Client: One arginine stands out at this site: it sits on a strand of the target, close to the binder's only helix, and a binder glutamate forms a salt bridge with it. The target is small ribosomal subunit protein bS6 from the Parcubacteria group, a protein of the ribosome's small subunit.
Its sequence, possibly one domain of the protein, is: MTQRYELMYILPPTLTEDEVPGATEKITNLLKDNGAEITKEVDLGKKRLAYPIEHHQYGYYRLLELSAEPSRLAKINSVLRLATNVMRHQIIVKPIKSQVTVEREQALRARLAVKRQQRAAAEAPSVSAPEPSPVSTPSLTPEELEKKIEKILEENPNV
The starting binder, a 63-residue minibinder, is: GLDDLPRITVEVDDEELPDGSSLSAALFALQVAEPLRPRLKSKPEPFILNIKTEKGTWTVYVN

Co-folded model of the target and the binder:
């Protein structure tokens, strides 16, 4: 019985843009060889790391949706840990939501989408900065991050 | 199995995961995992980060 997982992995900035497709193809083949089926891929591009990894400030991010049996996940994780050029990877399991919650969120998102269309129509297509924000999640300042880490350690004393 | 890994639970506000997406959870996990890693007693590799929100808990296998 397969389940859906998401995988984010990061390639080092020492790869040139021309080398990235070959590196991602190797990761894709590794996943397929170990029982994963890739159902979606998102190239997130070169992004600034929220925290330096191996002294690098940037990395190439890729987000995949996988279908795999839960029993295969440990093997998939281990082969990714050994893979060349993978600086970091994370496997994500989505939360289980009640049907009522899903319906409420979908309805809310539909209403917000209508409002965005109305606002966009009223405002001329701005000479929009071609500088889209690279991160959709707010980054913590170093002080906020340190406070967060201390709180995590206090709440998880046996780790 | 991965279920035997050390588990770390963190509670977050909706603003820290603004759209409740897997990408937001992954970026949050990456941001906290690197500075957290050297502070852990066992120095586990990998470990599980449970990100609790009001709408549910994300489970992230951090490597």
């Amino acid at each position: 019985m397969t389940q859906r997982y998401e995988l984010m992995y990061i390639l080092p900035p020492t790869l040139t843009e021309d080398e990235v497709p070959g590196a991602t193809e190797k990761i894709t083949n590794l996943l397929k060889d170990n029982g994963a089926e890739i159902t979606k891929e998102v190239d997130l591009g070169k992004k600034r790391l929220a925290y330096p990894i191996e002294h690098h400030q940037y990395g190439y991010y890729r987000l995949l949706e996988l279908s795999a049996e839960p029993s295969r996940l440990a093997k998939i994780n281990s082969v990714l840990r050994l893979a060349t050029n993978v600086m970091r990877h994370q496997i994500i399991v989505k939360p289980i939501k009640s049907q009522v919650t899903v319906e409420r969120e979908q309805a809310l998102r539909a209403r917000l989408a209508v409002k965005r269309q109305q606002r966009a129509a009223a405002e001329a297509p701005s000479v929009s900065a071609p500088e889209p924000s690279p991160v959709s999640t707010p980054s913590l300042t170093p002080e906020e991050l340190e406070k967060k880490i201390e709180k995590i350690l206090e709440e998880n004393p046996n780790v | 199995g991965l279920d035997d890994l050390p588990r770390i639970t963190v509670e977050v506000d909706d603003e820290e995961l603004p759209d409740g997406s897997s990408l937001s959870a992954a970026l949050f996990a990456l941001q906290v995992a690197e500075p957290l890693r050297p502070r852990l007693k066992s120095k586990p590799e990998p470990f599980i980060l449970n990100i609790k929100t009001e709408k549910g808990t994300w489970t992230v296998y951090v490597n």

Consultant: That arginine is the target's R88, and its partner is the binder's E34. Everything said here about structure and binding is a computational inference, not an observation, and whether any of these designs really binds is unknown. The starting binder lays its helix and one edge strand along the target's strands, while its first strand runs near the target's C-terminal end.

Client: The first candidate changes three helix residues: L27H, F28W and L36H. L27 rests on the target's M8, Y61 and T137, F28 lies along K148, and L36 sits among I149, I152 and L153. How does it fare?

Consultant: It is expected to be a much weaker binder, so the working design stays as it was. The whole pose shifts, and none of the three new side chains keeps a steady contact. A likely reason is that histidine, being more polar, suits these greasy surroundings less well than leucine.

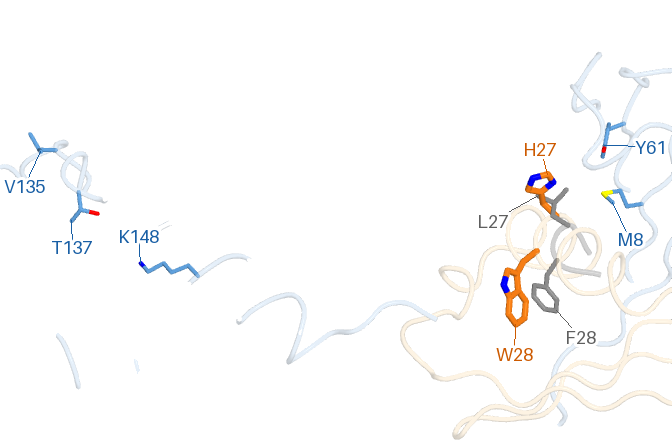
Close-up of L27H and F28W, old side chains gray and new ones orange, with the target's M8, Y61, V135, T137 and K148 in blue. These views use one predicted model apiece and draw its polar contacts as dashes; a bond that most other predictions lack is treated as absent in the text.

Client: Next come two neighbors on the binder's third strand, V60K and Y61F. V60 touches the target's Q90 and I92. Y61 lies on I91 and pairs with it, backbone to backbone.

Consultant: The pair is predicted to be strongly deleterious, and neither replacement is kept. The prediction settles on no reliable placement, so there are no new contacts to read. Lysine's charge beside I92 may be part of the problem, but the two edits can't be separated.

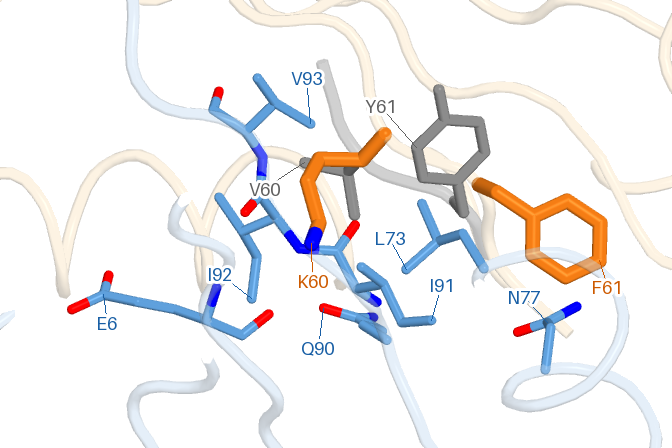
Close-up of V60K and Y61F, laid onto the earlier design's pose, with the target's E6, L73, N77, Q90, I91, I92 and V93.

Client: What about R7K, L30A and Q31F together? R7, on the first strand, only grazes N156 and V159. On the helix, L30 reaches M8, I10, Y61 and R88 of the target, while Q31 lies on A50 and L140 and its side chain hydrogen-bonds to the backbone of L140.

Consultant: This candidate is expected to be a weaker binder, and the working design doesn't change. K7 behaves much like R7. A30 is left with only a backbone hydrogen bond to Q90, and F31 touches A50, P138 and L140 without the old hydrogen bond. Alanine is probably too small to replace what L30 covers.

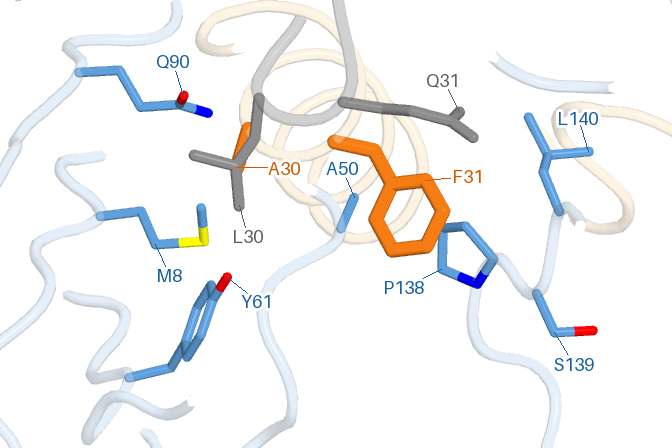
Close-up of L30A and Q31F, with the target's M8, A50, Y61, Q90, P138, S139 and L140.

Client: Then R7W with T57L. R7 still only skims N156 and V159, and T57, on the third strand, comes near the target's P95 without settling there.

Consultant: The prediction is again for a weaker binder, so both are dropped. W7 and L57 make no more of their surroundings than the old residues did. Elsewhere, the salt bridge between the binder's R39 and the target's E150 disappears, but the contacts don't clearly explain the result.

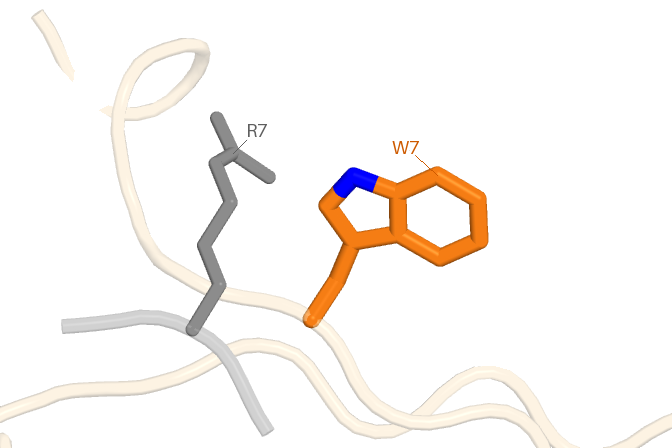
Close-up of R7W, with no target residue near enough to be drawn.

Client: The next candidate returns to the helix with L30M and E34F. L30 covers M8, I10, Y61 and R88. E34 touches Y51, I53 and R88, and holds the salt bridge with R88.

Consultant: Together they are predicted to be deleterious, and the working design stands. The pose moves. M30 touches I10 and Q90, while F34 keeps only Y51. Phenylalanine has no charge to offer R88, which probably costs something, though L30M may contribute too.

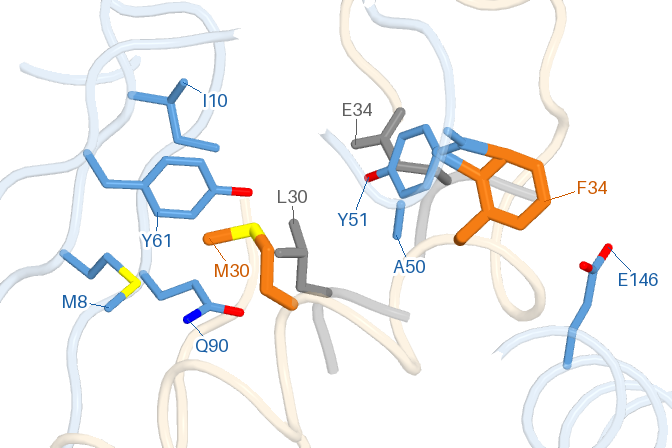
Close-up of L30M and E34F, with the target's M8, I10, A50, Y51, Y61, Q90 and E146.

Client: Now I8W on the first strand and A29N on the helix. I8 rests against the target's N156 and V159, and A29 has only a glancing contact with Q90.

Consultant: A much weaker binder is expected, and neither edit goes forward. No dependable pose emerges. Tryptophan may simply be too large where isoleucine sits, but A29N could matter as well.

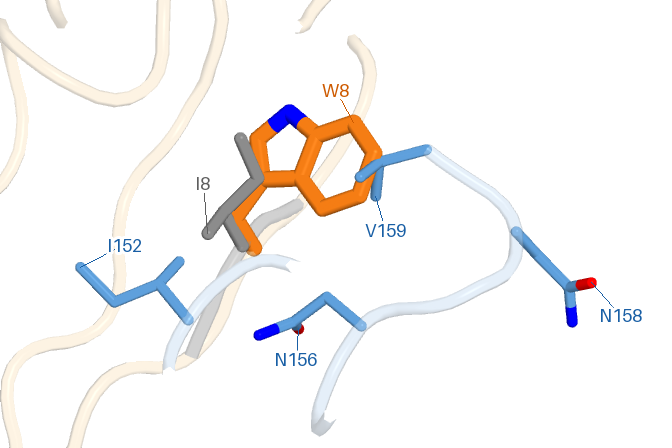
Close-up of I8W, laid onto the earlier design's pose, with the target's I152, N156, N158 and V159.

Client: Back on the third strand, V60A comes with Y61L. The old valine touches Q90 and I92, and the old tyrosine lies on I91 while pairing with its backbone.

Consultant: The pair is expected to bind less well than the working design, which is retained. A60 only brushes I91 and I92. L61 keeps the backbone pairing and touches N77 and I91. The smaller alanine covers less of the target, a plausible part of the loss.

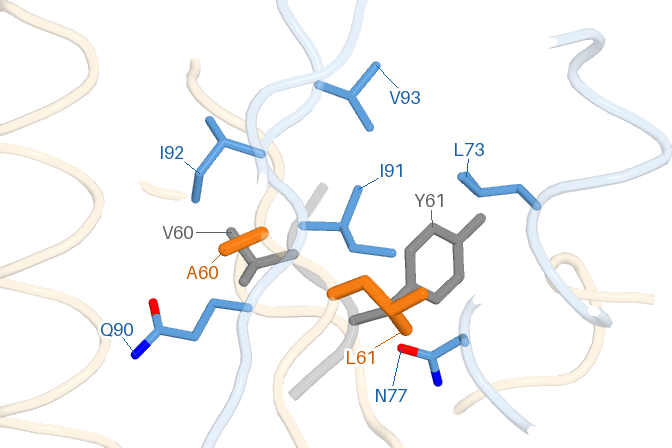
Close-up of V60A and Y61L, with the target's L73, N77, Q90, I91, I92 and V93.

Client: Another triple: V32T on the helix, P46R in a loop and G56D on the third strand. V32 lies loosely near L145 and I149, P46 rests on the target's R81, and G56 is close to P95.

Consultant: These are predicted to be deleterious as a set, so none is adopted. T32 sits much as V32 did, and D56 comes near K97. R46 still touches R81, but now brings a second positive charge to it. That repulsion is a reasonable suspect, though not an isolated one.

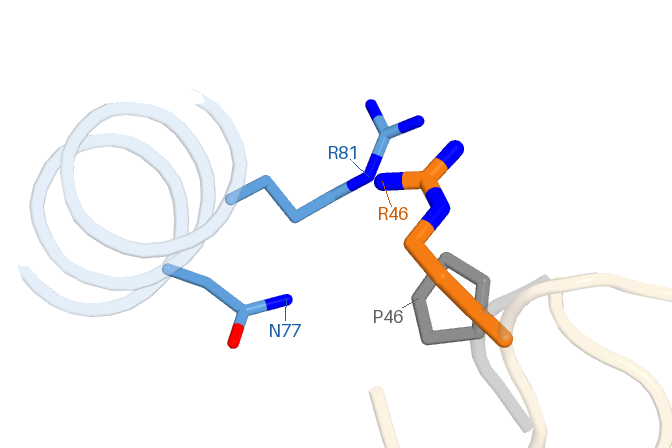
Close-up of P46R, with the target's N77 and R81.

Client: How about K55R and T59S? K55, in a loop, has no steady partner. T59, on the third strand, touches the target's V93 and pairs with its backbone.

Consultant: A weaker binder is the expectation, and the working design is unchanged. R55 gains a salt bridge with E105, though it also sits near the positive K97 and R109. S59 keeps both the pairing and the contact with V93. Several helix contacts are lost elsewhere, and nothing at the two sites plainly accounts for the drop.

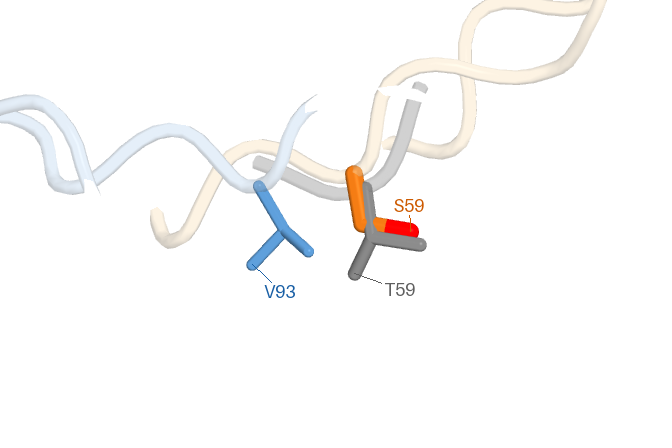
Close-up of T59S, with the target's V93.

Client: Next, E11K on the first strand and N63Q at the C-terminus. E11 makes a backbone hydrogen bond to K148. N63 hydrogen-bonds to the target's N77, R81 and H89, and also pairs with H89 through its backbone.

Consultant: The candidate is predicted to be deleterious, leaving both original residues in place. K11 keeps its backbone bond. Q63 still bonds to N77 and touches R81 and H89, but loses the pairing with H89 and the other hydrogen bonds. The longer side chain probably fits this polar corner less well.

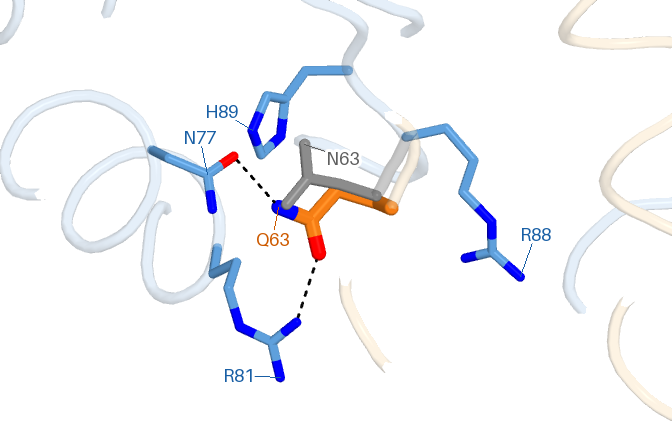
Close-up of N63Q, with the target's N77, R81, R88 and H89.

Client: Here A26L on the helix is joined by K52I on the second strand. A26 touches M8 and I92 of the target, and K52 has no steady contact.

Consultant: This one is expected to be a stronger binder, and both replacements enter the working design. L26 reaches M8, Q90 and I92, while I52 lies on E105, L108 and R109. The binder's E11 also gains a salt bridge with R111. Larger nonpolar side chains probably cover more of the target at both places, but the gain belongs to the pair.

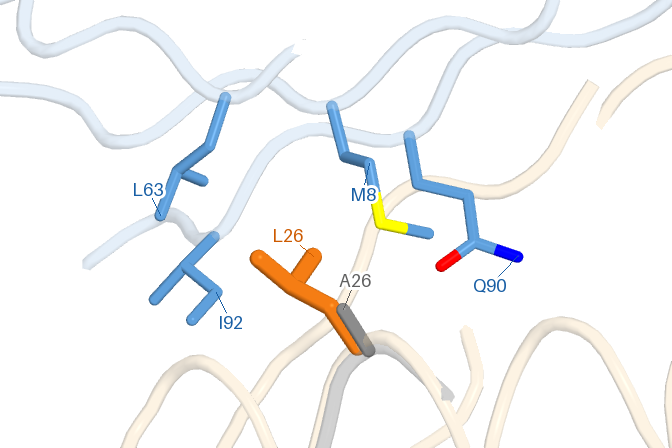
Close-up of A26L, the old binder laid onto the new pose, with the target's M8, L63, Q90 and I92.

Client: With L26 and I52 in place, the next candidate is Q31I and T59I. Q31 touches A50 and L140, and its side chain hydrogen-bonds to the backbone of P138 and L140. T59 lies on V93 and P95 and pairs with V93's backbone.

Consultant: It is predicted to be strongly deleterious, so the working design keeps Q31 and T59. I31 touches A50 and P138 but makes no hydrogen bond, and I59 keeps the pairing and P95. Isoleucine can't replace glutamine's side-chain hydrogen bonds, which may explain part of the loss.

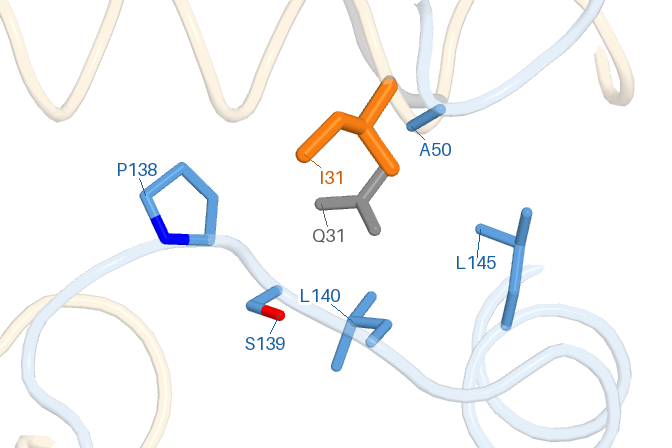
Close-up of Q31I, with the target's A50, P138, S139, L140 and L145.

Client: Then S22D, at the start of the helix, with E54R in a loop. S22 hydrogen-bonds to the target's E6. E54 makes a backbone hydrogen bond to R109, rests on A113 and R116, and forms a salt bridge with R116.

Consultant: The prediction is neutral: about as good as the working design, which is kept. D22 sits against E6 and I92 with its negative charge facing E6's. R54 holds its position but now faces R116 with a like charge. On charge alone a loss would seem likely, so the contacts don't explain the even result.

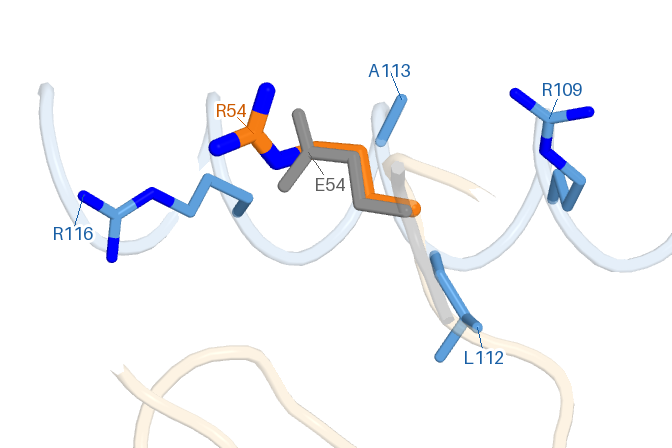
Close-up of E54R, with the target's R109, L112, A113 and R116.

Client: What of P18E and V60H? In the working design P18, in a loop, has no steady contact, and V60 lies against Q90.

Consultant: A much weaker binder is expected, and neither is taken up. Once more, no trustworthy pose is found. Histidine is more polar than valine, which may suit this stretch of strand poorly, but P18E is not ruled out.

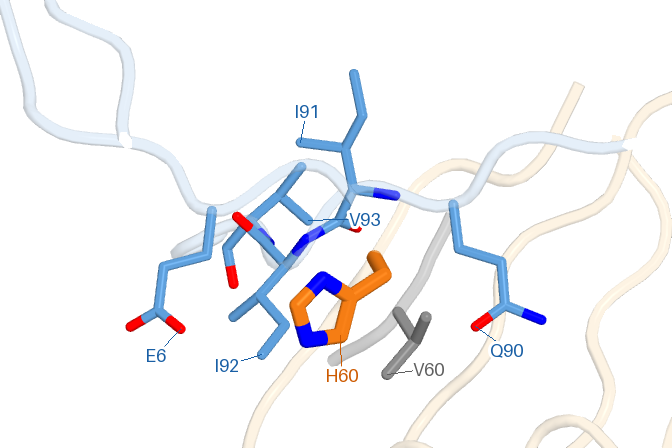
Close-up of V60H, laid onto the earlier design's pose, with the target's E6, Q90, I91, I92 and V93.

Client: Three changes now: I8Q, E15D and S22I. I8 rests on N156 and V159, E15 forms a salt bridge with the target's R119 from a loop, and S22 hydrogen-bonds to E6.

Consultant: The set is predicted to be strongly deleterious, and the working design remains. Q8 and D15 have no steady contacts, while I22 touches E6 and I92. Contacts to K148 from E11, E16 and F28 vanish too. Polar glutamine probably replaces I8's nonpolar contact poorly, but three edits share the result.

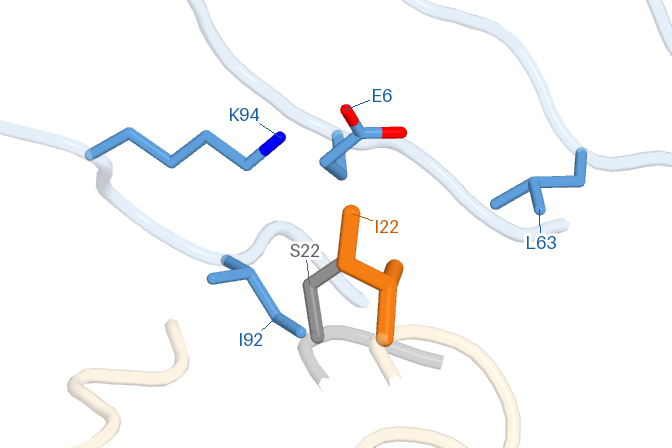
Close-up of S22I, with the target's E6, L63, I92 and K94.

Client: Next is T9I on the first strand with E45D and P46E in a loop. T9 makes a backbone hydrogen bond to N156, E45 makes one to R81, and P46 rests on R81.

Consultant: This candidate is expected to be a stronger binder, and all three replacements are carried forward. I9 keeps its backbone bond and adds contact with R104. D45 and E46 each form a salt bridge with R81, although N63 loses its hydrogen bond to that arginine. Negative charge beside R81 is a sensible explanation, with T9I possibly helping.

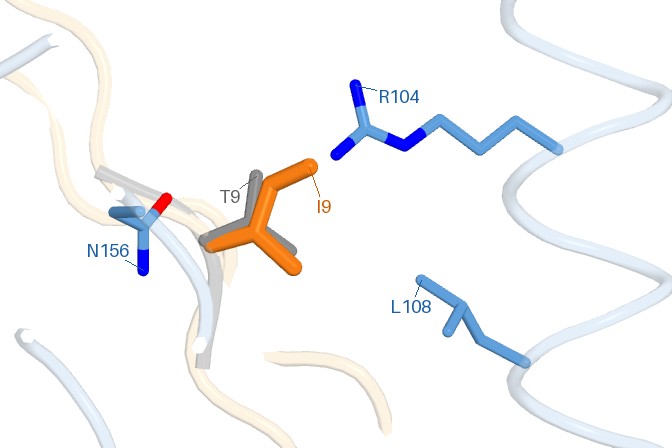
Close-up of T9I, with the target's R104, L108 and N156.

Client: Now R37E on the helix, L40I in the loop after it, and Y61F. R37 sits near the target's R88 with the same charge, L40 touches V159, and Y61 lies on N77, H89 and I91 while pairing with I91.

Consultant: The trio is expected to be a much weaker binder, so nothing changes in the working design. No firm pose is predicted. Charge alone would favor a glutamate near R88, so it doesn't explain the loss, and no single edit can be blamed.

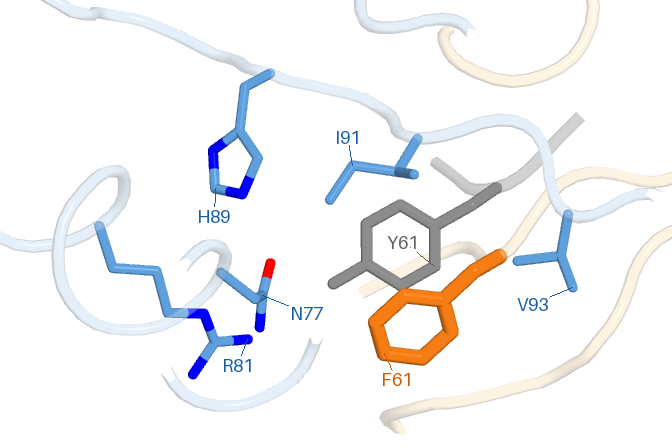
Close-up of Y61F, with the target's N77, R81, H89, I91 and V93.

Client: And R7K, I9V and D45Q? R7 only grazes N156 and V159, I9 touches R104 and makes its backbone bond to N156, and D45 holds a salt bridge with R81.

Consultant: Together they are predicted to be neutral, and the working design keeps its residues. K7 acts like R7. V9 retains the backbone bond but not R104, and Q45 hardly meets R81. E46 still engages R81, which may cushion the loss of D45's charge.

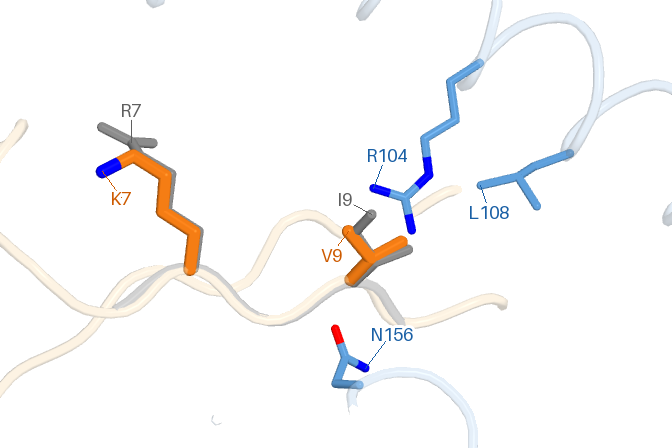
Close-up of R7K and I9V, with the target's R104, L108 and N156.

Client: Which design comes out best overall?

Consultant: The working design carrying T9I, A26L, E45D, P46E and K52I. It is predicted to be a far stronger binder than the starting design, and its modelled interface is well defined.
The final sequence is: GLDDLPRIIVEVDDEELPDGSSLSALLFALQVAEPLRPRLKSKPDEFILNIITEKGTWTVYVN

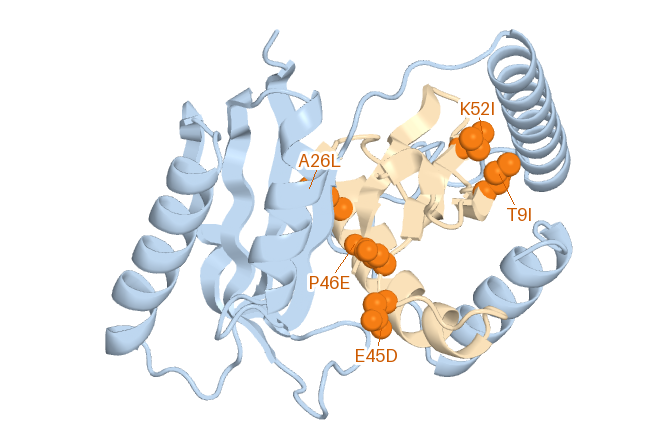
The whole final complex, target pale blue and binder pale orange, with the side chains that differ from the start shown as orange spheres.

Client: So what does this target want from a binder?

Consultant: The predictions favor a nonpolar helix face. L26, L27 and L30 cover the target's M8 and its neighbors, and L36 sits among I149, I152 and L153. Polar or smaller replacements there appear only in weaker candidates, always in company. Q31 seems worth keeping for its side-chain hydrogen bond, since both nonpolar substitutes come with losses, and E34 for its negative charge toward R88.

On the third strand, V60 and Y61 look sensitive: every replacement tried there sits in a weaker candidate, though never alone. T59 and N63 are also best left as they are on this evidence. On the first strand, I8 favors a nonpolar side chain of moderate size, while position 9 accepts isoleucine or valine.

Around the target's R81, the predictions favor acidic residues at 45 and 46 and caution against adding positive charge. At 52, a nonpolar residue suits the surface around L108. Charge is not a complete guide, though: S22D with E54R looks unfavorable on paper yet is predicted to be neutral. Because the edits were tried in groups, each of these preferences deserves a test on its own.